# Antibody edits against an actinomycete phosphopantetheine-binding protein

The most distinctive residue of this site is the serine of an Asp-Ser-Leu motif, where carrier proteins typically receive their phosphopantetheine arm. The target was a phosphopantetheine-binding protein from Actinomycetes, possibly one domain of it, and the binder was an antibody Fv.

Target sequence: MHEEVRAVLRTVPKLAGVVDTLPVDADLWAAGMDSLTSVHVMVRLEDHFDLQFSEDALTRDTFGSIQAIAAAVSAVVASREGVTR

Starting design: VH: DVQLQESGPSLVKPSQTLSLTCSVTGDEFTFGLWSWIRKFPGNRLEYMGFVDLDGDTSYNPSLKSRISITRDTSKNQYYLDLNSVTTEDTATYYCANHGNFYWGQGTLVTVSA VL: DIVLTQSPATLSVTPGNSVSLSCRASQSVYKFLHWYQQKSHESPRLLIKYAKRSLSGIPSRFSGSGSGTDFTLSINSVETEDFGMYFCQQTFIQPFTFGGGTKLEIK

Structure prediction before any mutation:
Amino acid sequence: MHEEVRAVLRTVPKLAGVVDTLPVDADLWAAGMDSLTSVHVMVRLEDHFDLQFSEDALTRDTFGSIQAIAAAVSAVVASREGVTR
Amino acid sequence: DVQLQESGPSLVKPSQTLSLTCSVTGDEFTFGLWSWIRKFPGNRLEYMGFVDLDGDTSYNPSLKSRISITRDTSKNQYYLDLNSVTTEDTATYYCANHGNFYWGQGTLVTVSA
Amino acid sequence: DIVLTQSPATLSVTPGNSVSLSCRASQSVYKFLHWYQQKSHESPRLLIKYAKRSLSGIPSRFSGSGSGTDFTLSINSVETEDFGMYFCQQTFIQPFTFGGGTKLEIK
Repeated sequence: MHEEVRAVLRTVPKLAGVVDTLPVDADLWAAGMDSLTSVHVMVRLEDHFDLQFSEDALTRDTFGSIQAIAAAVSAVVASREGVTR
Repeated sequence: DVQLQESGPSLVKPSQTLSLTCSVTGDEFTFGLWSWIRKFPGNRLEYMGFVDLDGDTSYNPSLKSRISITRDTSKNQYYLDLNSVTTEDTATYYCANHGNFYWGQGTLVTVSA
Repeated sequence: DIVLTQSPATLSVTPGNSVSLSCRASQSVYKFLHWYQQKSHESPRLLIKYAKRSLSGIPSRFSGSGSGTDFTLSINSVETEDFGMYFCQQTFIQPFTFGGGTKLEIK
């Protein structure tokens, strides 16, 4: 999961230069995340994983690290278990 | 439910500052960009700018020296100040959130002598 | 600035017929293109977000397609409540911009 998230973040120009070397728990906001970029990351994650985040899952902390993003994605995927696409 | 409501004067004189408040209500409001948008007579929409949760702003360059968008986190409000207005600033002003796509009802502001 | 060109400017249609509205961006906006309906004296109503994502509470006759520079809003079997202005908006590159609108009117 972490490496798939990293691959999505690599497609975001503002993060692409740093994301390959960041530890999974590193602070993305310190590394170049901002509110507009977090909306773009959300859309790219939803597209890549074919999911939609709930409004409750959309917080600053959700986009705080690769690890936090991966946890949020995994939670949505798990809640869809048994649902045919 | 998140709701946005604009408030402020409906009439402003040229050269004055136009000041508007957006009041945000609801428990689910933690994400996105808090924006001001205006619609001119003739149905042209203009994005004016936003403020985010950290208080960082971005403004349309066409307005950069005249616009200020600020936020009061304790009141769950954000504000528009547009300085040195002219009759060209007559428009319906909207607050909106870009992330969850909530819009206020809009408030018409007329700039006239 | 990214210019969004909407066509046609006015579209006259008999209720029950289907229509397509065009929005063309001056440079790629990826999927960050949104469609709004605005009736007289109302706030803009979001119909389609991120080019083609449906929204709860929006009739299924509204659909979006496209990516990059060419986007289409389709309305299958237009109803009388659908008449009004339609705007596209891009949120990819600041400043965010709107198209000039398409007026949908009864024929």

All structures here were computed, so every effect on binding is a prediction and not a measurement. H: and L: mark the antibody's heavy and light chains, each numbered sequentially, and residues without a prefix belong to the target.

At the start, H:Asp52 hydrogen-bonded to the motif's serine, Ser35, and the light chain lay along the helical stretch from Leu36 to Asp47. Each mutant was compared with the reference, the best design up to that point.

## 1. L:Y50D

The L:Y50D mutant was predicted to bind far less avidly than the reference. In CDR-L2, L:Tyr50 had packed against Met42 and Val43. Aspartate kept only Val43 and put a negative charge near Glu46, which exchanged its salt bridge to L:Arg53 for one to L:Lys49. Lost hydrophobic cover and charge repulsion probably both contributed.

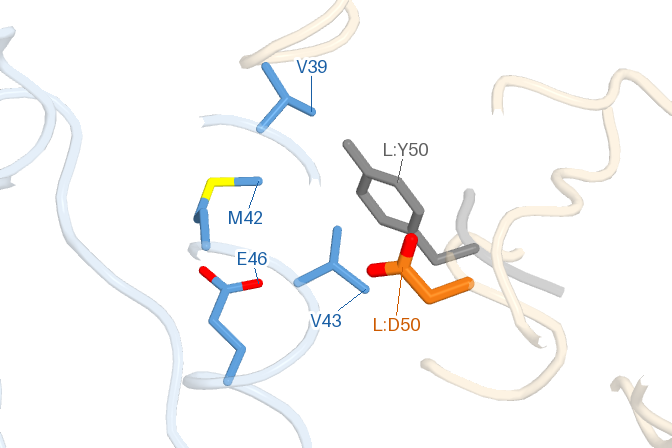
L:Y50D beside Val39, Met42, Val43 and Glu46, with the old side chain gray, the new one orange and target residues blue. Dashes in these pictures mark polar contacts in a single prediction; the text goes by what most predictions agree on, which may be fewer bonds.

## 2. L:Y30W

The L:Y30W mutant was classed as affinity-neutral in the prediction. Tryptophan rested against Arg44 just as the CDR-L1 tyrosine had. The larger ring found no additional partner, and L:Tyr30 stayed.

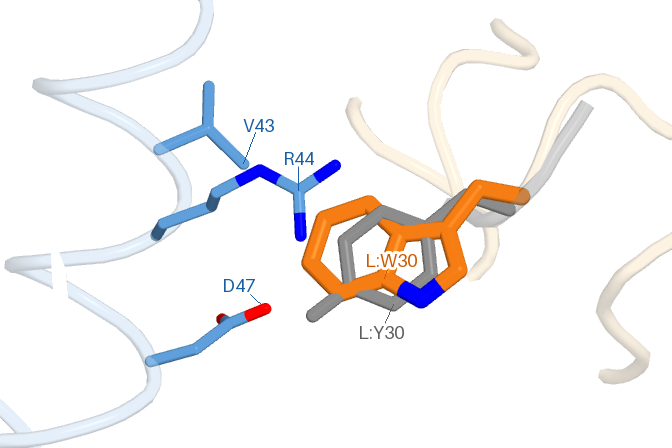
L:Y30W shown with Val43, Arg44 and Asp47.

## 3. L:Y50K

For predicted binding, L:Y50K was severely detrimental. The lysine could not be placed reliably, so nothing could be said of its contacts. Since both charges had fared badly here, the likely common cause was removal of the tyrosine ring from the nonpolar surface of Met42 and Val43.

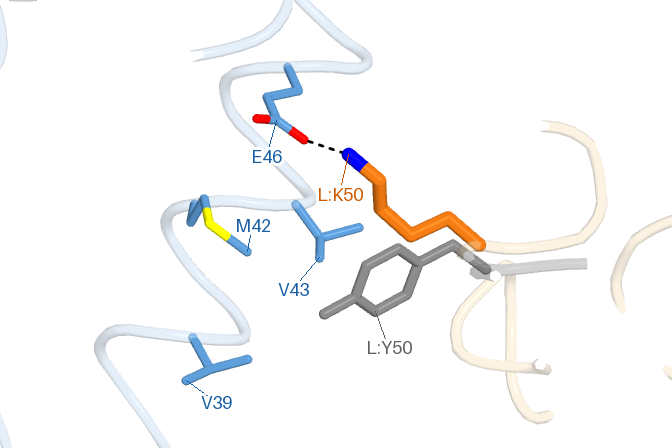
L:Y50K shown with Val39, Met42, Val43 and Glu46.

## 4. H:T30V

With H:T30V, modelled binding was essentially unaffected. Threonine and the similarly shaped valine both only grazed Leu58 and Thr59 from CDR-H1. A hydrogen bond appeared elsewhere, between L:Tyr30 and Arg44, without changing the outcome, and the edit was not kept.

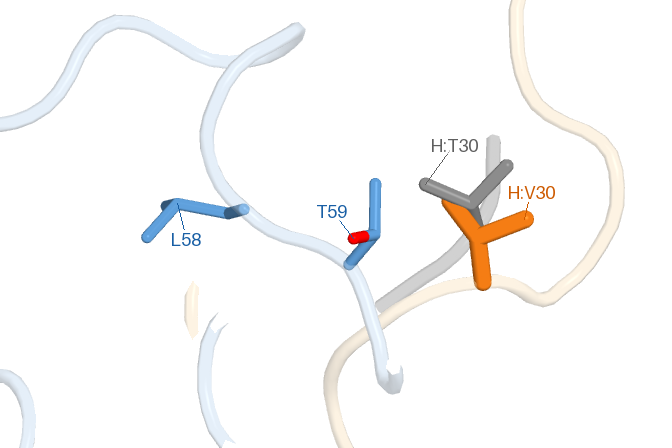
H:T30V near Leu58 and Thr59.

## 5. L:Q94M

The L:Q94M mutant was expected to bind more avidly than the reference, and it became the new reference. In CDR-L3, glutamine had packed against Leu36, whereas methionine made no persistent target contact. In the other chain, H:Tyr102 gained packing against Glu55. These contacts did not readily explain the improvement.

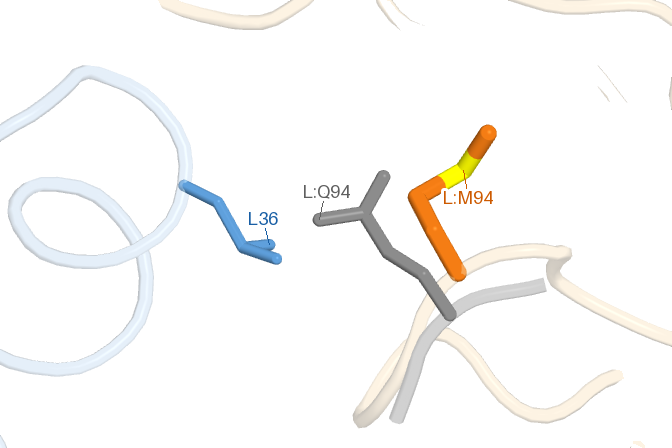
L:Q94M shown with Leu36.

## 6. H:L53Q

The prediction put H:L53Q in the affinity-neutral class. Glutamine preserved the CDR-H2 leucine's packing against Arg60 and added a hydrogen bond to Ser35, while H:Phe31 lost touch with Met42. The new bond may have done little more than replace bonds to water. Leucine was retained.

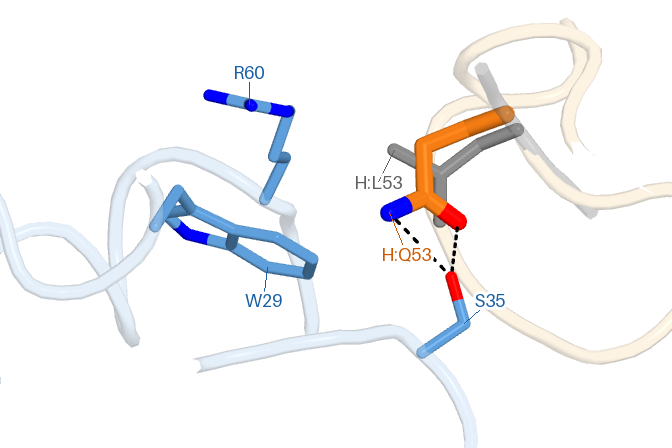
H:L53Q among Trp29, Ser35 and Arg60.

## 7. H:Y102L

H:Y102L was detrimental to computed binding. The CDR-H3 tyrosine had both packed against Glu55 and hydrogen-bonded to it. Leucine, shorter and without a hydroxyl, held no lasting contact, and L:Arg53 also lost its hydrogen bond to the Val43 backbone. Reaching Glu55 appeared to take a long side chain with a polar tip.

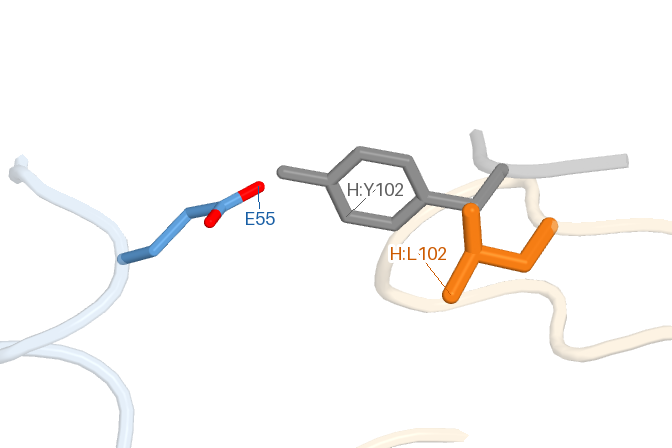
H:Y102L shown with Glu55.

## 8. L:T91K

Under L:T91K, predicted binding suffered heavily. The backbone of L:Thr91, in CDR-L3, had hydrogen-bonded to His40, which the lysine only brushed. The bond from L:Arg53 to the Val43 backbone disappeared too. Because lysine offers the same backbone groups, its long, charged side chain presumably disturbed the position of the loop.

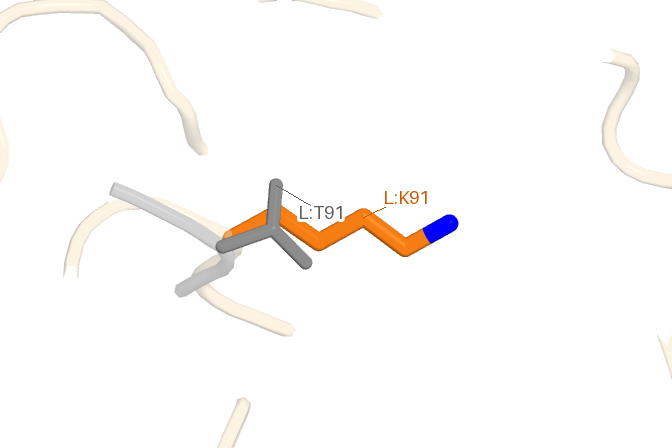
Close-up of L:T91K, with no target residue near enough to be drawn.

## 9. H:T30M

The H:T30M mutant was predicted to bind about as well as the reference. Threonine had skimmed Leu58, Thr59 and Arg60, and methionine formed no stable contact. Together with the valine result, this suggested a peripheral position, and threonine stayed.

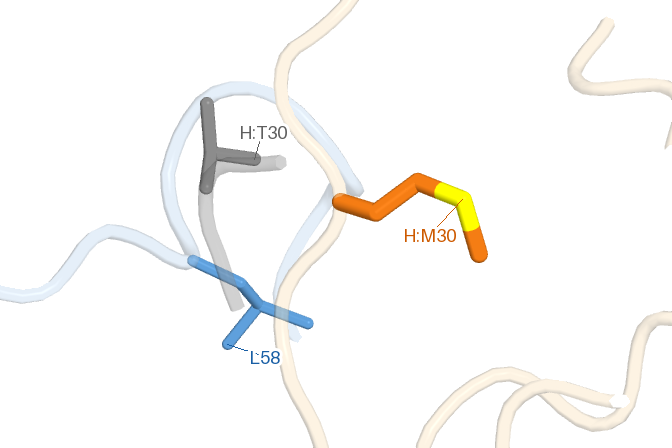
H:T30M shown with Leu58.

## 10. H:G99L

The H:G99L mutant was classed as affinity-enhancing in the prediction and took over as the reference. Glycine in CDR-H3 had scarcely reached Val39 and Met42, while leucine packed against Met42 and Leu58, probably filling an underused hydrophobic space.

The neighbours adjusted as well. H:Phe31 traded Val39 and Met42 for Trp29 and Arg60, H:Leu33 picked up Val39, and H:Leu53 let go of Arg60.

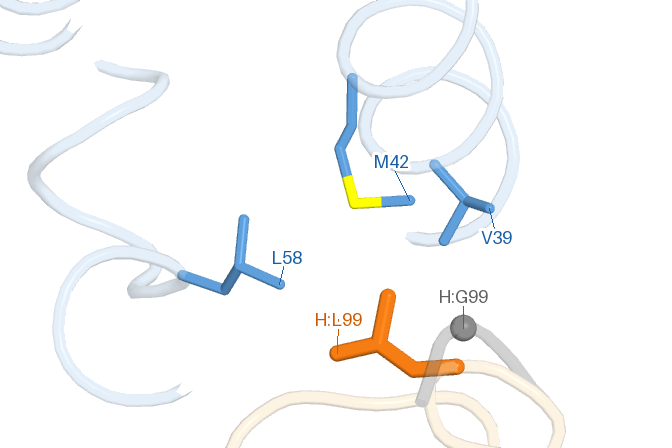
H:G99L beside Val39, Met42 and Leu58.

## 11. H:D54E

As far as modelled binding went, H:D54E was neutral. The CDR-H2 aspartate had formed a salt bridge with Arg60. The longer glutamate still packed there but lost the bridge, while H:Asn100 gained contact with Glu55. Either the bridge was worth little or its loss was offset. Aspartate remained.

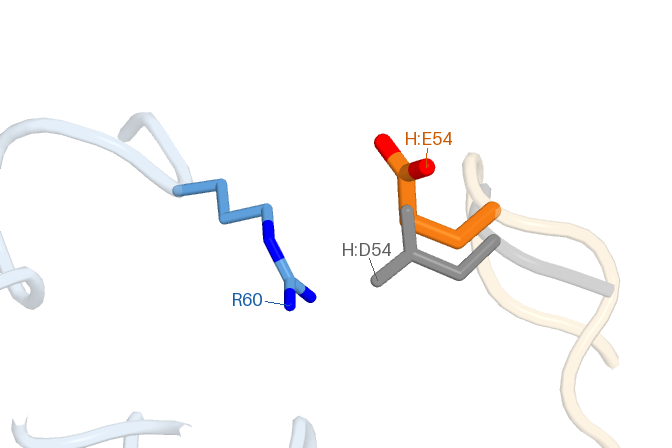
H:D54E next to Arg60.

## 12. L:R53M

L:R53M left predicted binding about where it was. The CDR-L2 arginine had formed salt bridges with Glu46 and Asp47, whereas methionine made only glancing contact with Glu46. L:Lys31 gained packing on Asp47, and Val39 passed from H:Leu33 to L:Phe32. Surface salt bridges often barely repay the cost of shedding water, which may explain the tolerance. The reference kept arginine.

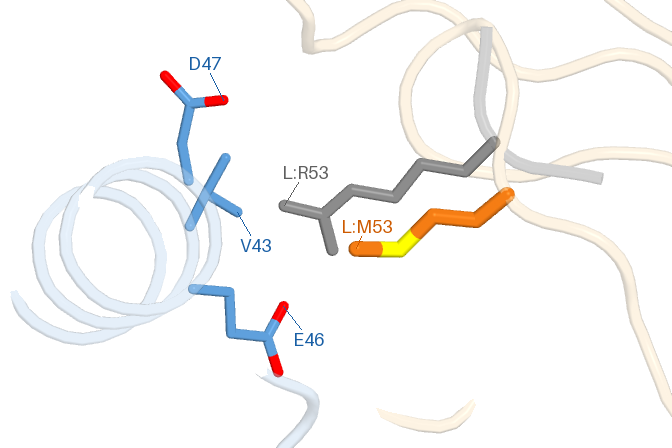
L:R53M shown with Val43, Glu46 and Asp47.

## 13. L:F92Y

The L:F92Y mutant was expected to bind much as the reference did. Both CDR-L3 aromatics packed against His40 and hydrogen-bonded to it through the backbone. The added hydroxyl found no target partner, and the edit was set aside.

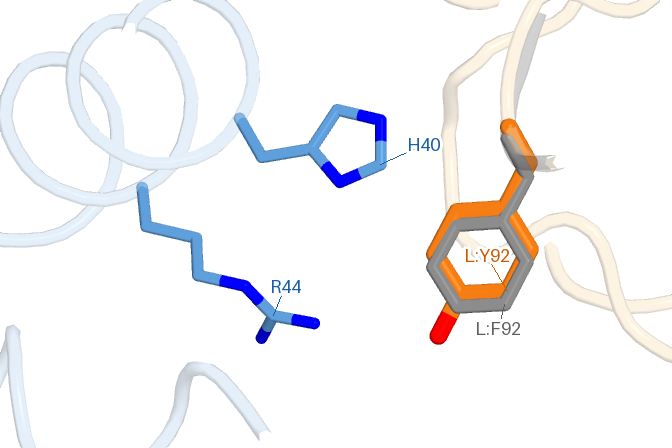
L:F92Y near His40 and Arg44.

## 14. H:L33M

The computed classification for H:L33M was affinity-neutral. Methionine covered Ser35, Leu36 and Val39, as the CDR-H1 leucine had, and L:Phe32 added contact with Val39. Either medium-sized hydrophobic side chain seemed to suit this patch, so leucine stayed.

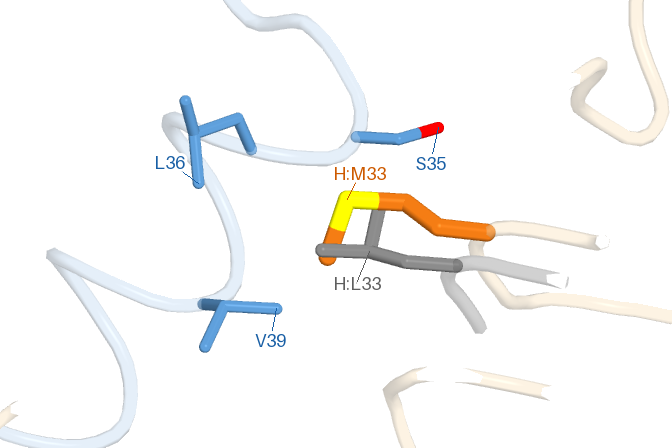
H:L33M against Ser35, Leu36 and Val39.

## 15. L:Y30D

L:Y30D was beneficial for predicted binding and was carried into the reference. Tyrosine had leaned on Arg44, and aspartate formed a salt bridge with it. The adjacent L:Lys31 gained packing on Val43 and Asp47, although L:Phe92 lost its backbone hydrogen bond to His40. Since tryptophan had made no difference here, complementary charge apparently served Arg44 better than aromatic area.

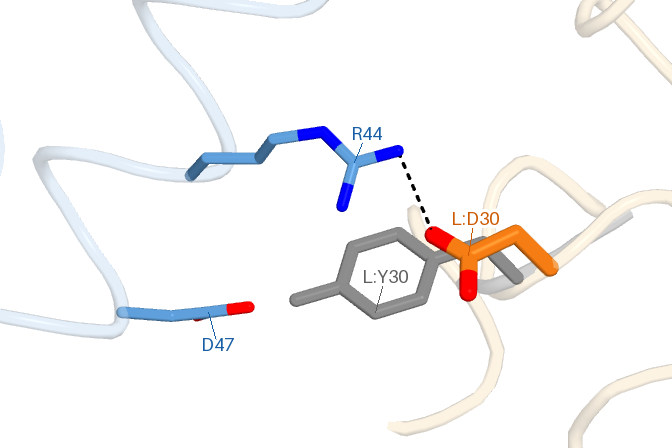
L:Y30D shown with Arg44 and Asp47.

## 16. L:F92Y

When L:F92Y was tried again, now alongside L:Asp30, modelled binding was unaffected. Both rings packed against His40, and neither residue made the earlier backbone hydrogen bond. The hydroxyl again added no contact, and phenylalanine was retained.

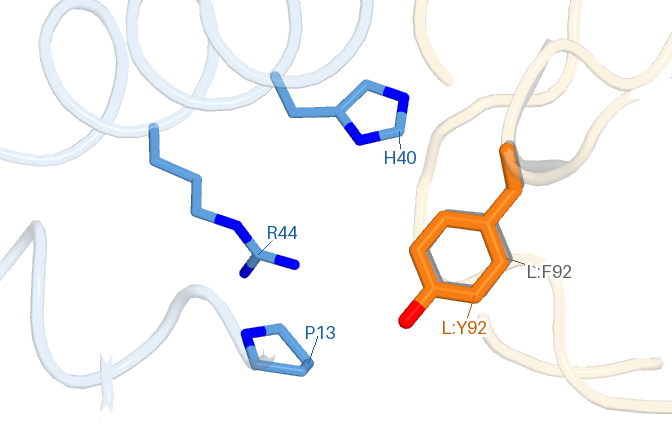
L:F92Y shown with Pro13, His40 and Arg44.

## The resulting design and what the target wants

The best design combined L:Q94M, H:G99L and L:Y30D. It was predicted to bind far better than the starting design, and its interface was modelled with confidence.

Final design: VH: DVQLQESGPSLVKPSQTLSLTCSVTGDEFTFGLWSWIRKFPGNRLEYMGFVDLDGDTSYNPSLKSRISITRDTSKNQYYLDLNSVTTEDTATYYCANHLNFYWGQGTLVTVSA VL: DIVLTQSPATLSVTPGNSVSLSCRASQSVDKFLHWYQQKSHESPRLLIKYAKRSLSGIPSRFSGSGSGTDFTLSINSVETEDFGMYFCQQTFIMPFTFGGGTKLEIK

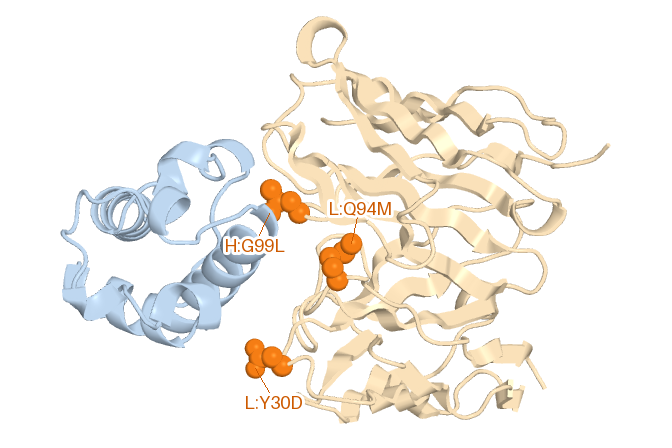
The whole final complex, with the target pale blue, the binder pale orange and side chains that differ from the start as orange spheres.

The predictions favored a hydrophobic centre. Leucine at H:99 covered Val39, Met42 and Leu58, tyrosine at L:50 lay on Val43, and leucine or methionine at H:33 met Ser35, Leu36 and Val39. His40 was served by a compact threonine at L:91 and by phenylalanine or tyrosine at L:92. H:Phe31, L:Phe32 and L:Phe96 supplied further packing but were never varied, nor were the polar contacts from H:Asp52 to Ser35 and from L:Lys31 to Asp47.

Around that centre, the predictions favored aspartate at L:30 facing Arg44 and tyrosine at H:102 reaching Glu55. Methionine was preferred to glutamine at L:94, for reasons that remained unclear. The salt bridges from H:54 and L:53 could each be lost with little predicted change, and the edits at H:30 and H:53 offered no advantage.

The changes to avoid, on these predictions, were a charge of either sign at L:50, a long basic side chain at L:91, and leucine in place of the hydrogen-bonding tyrosine at H:102.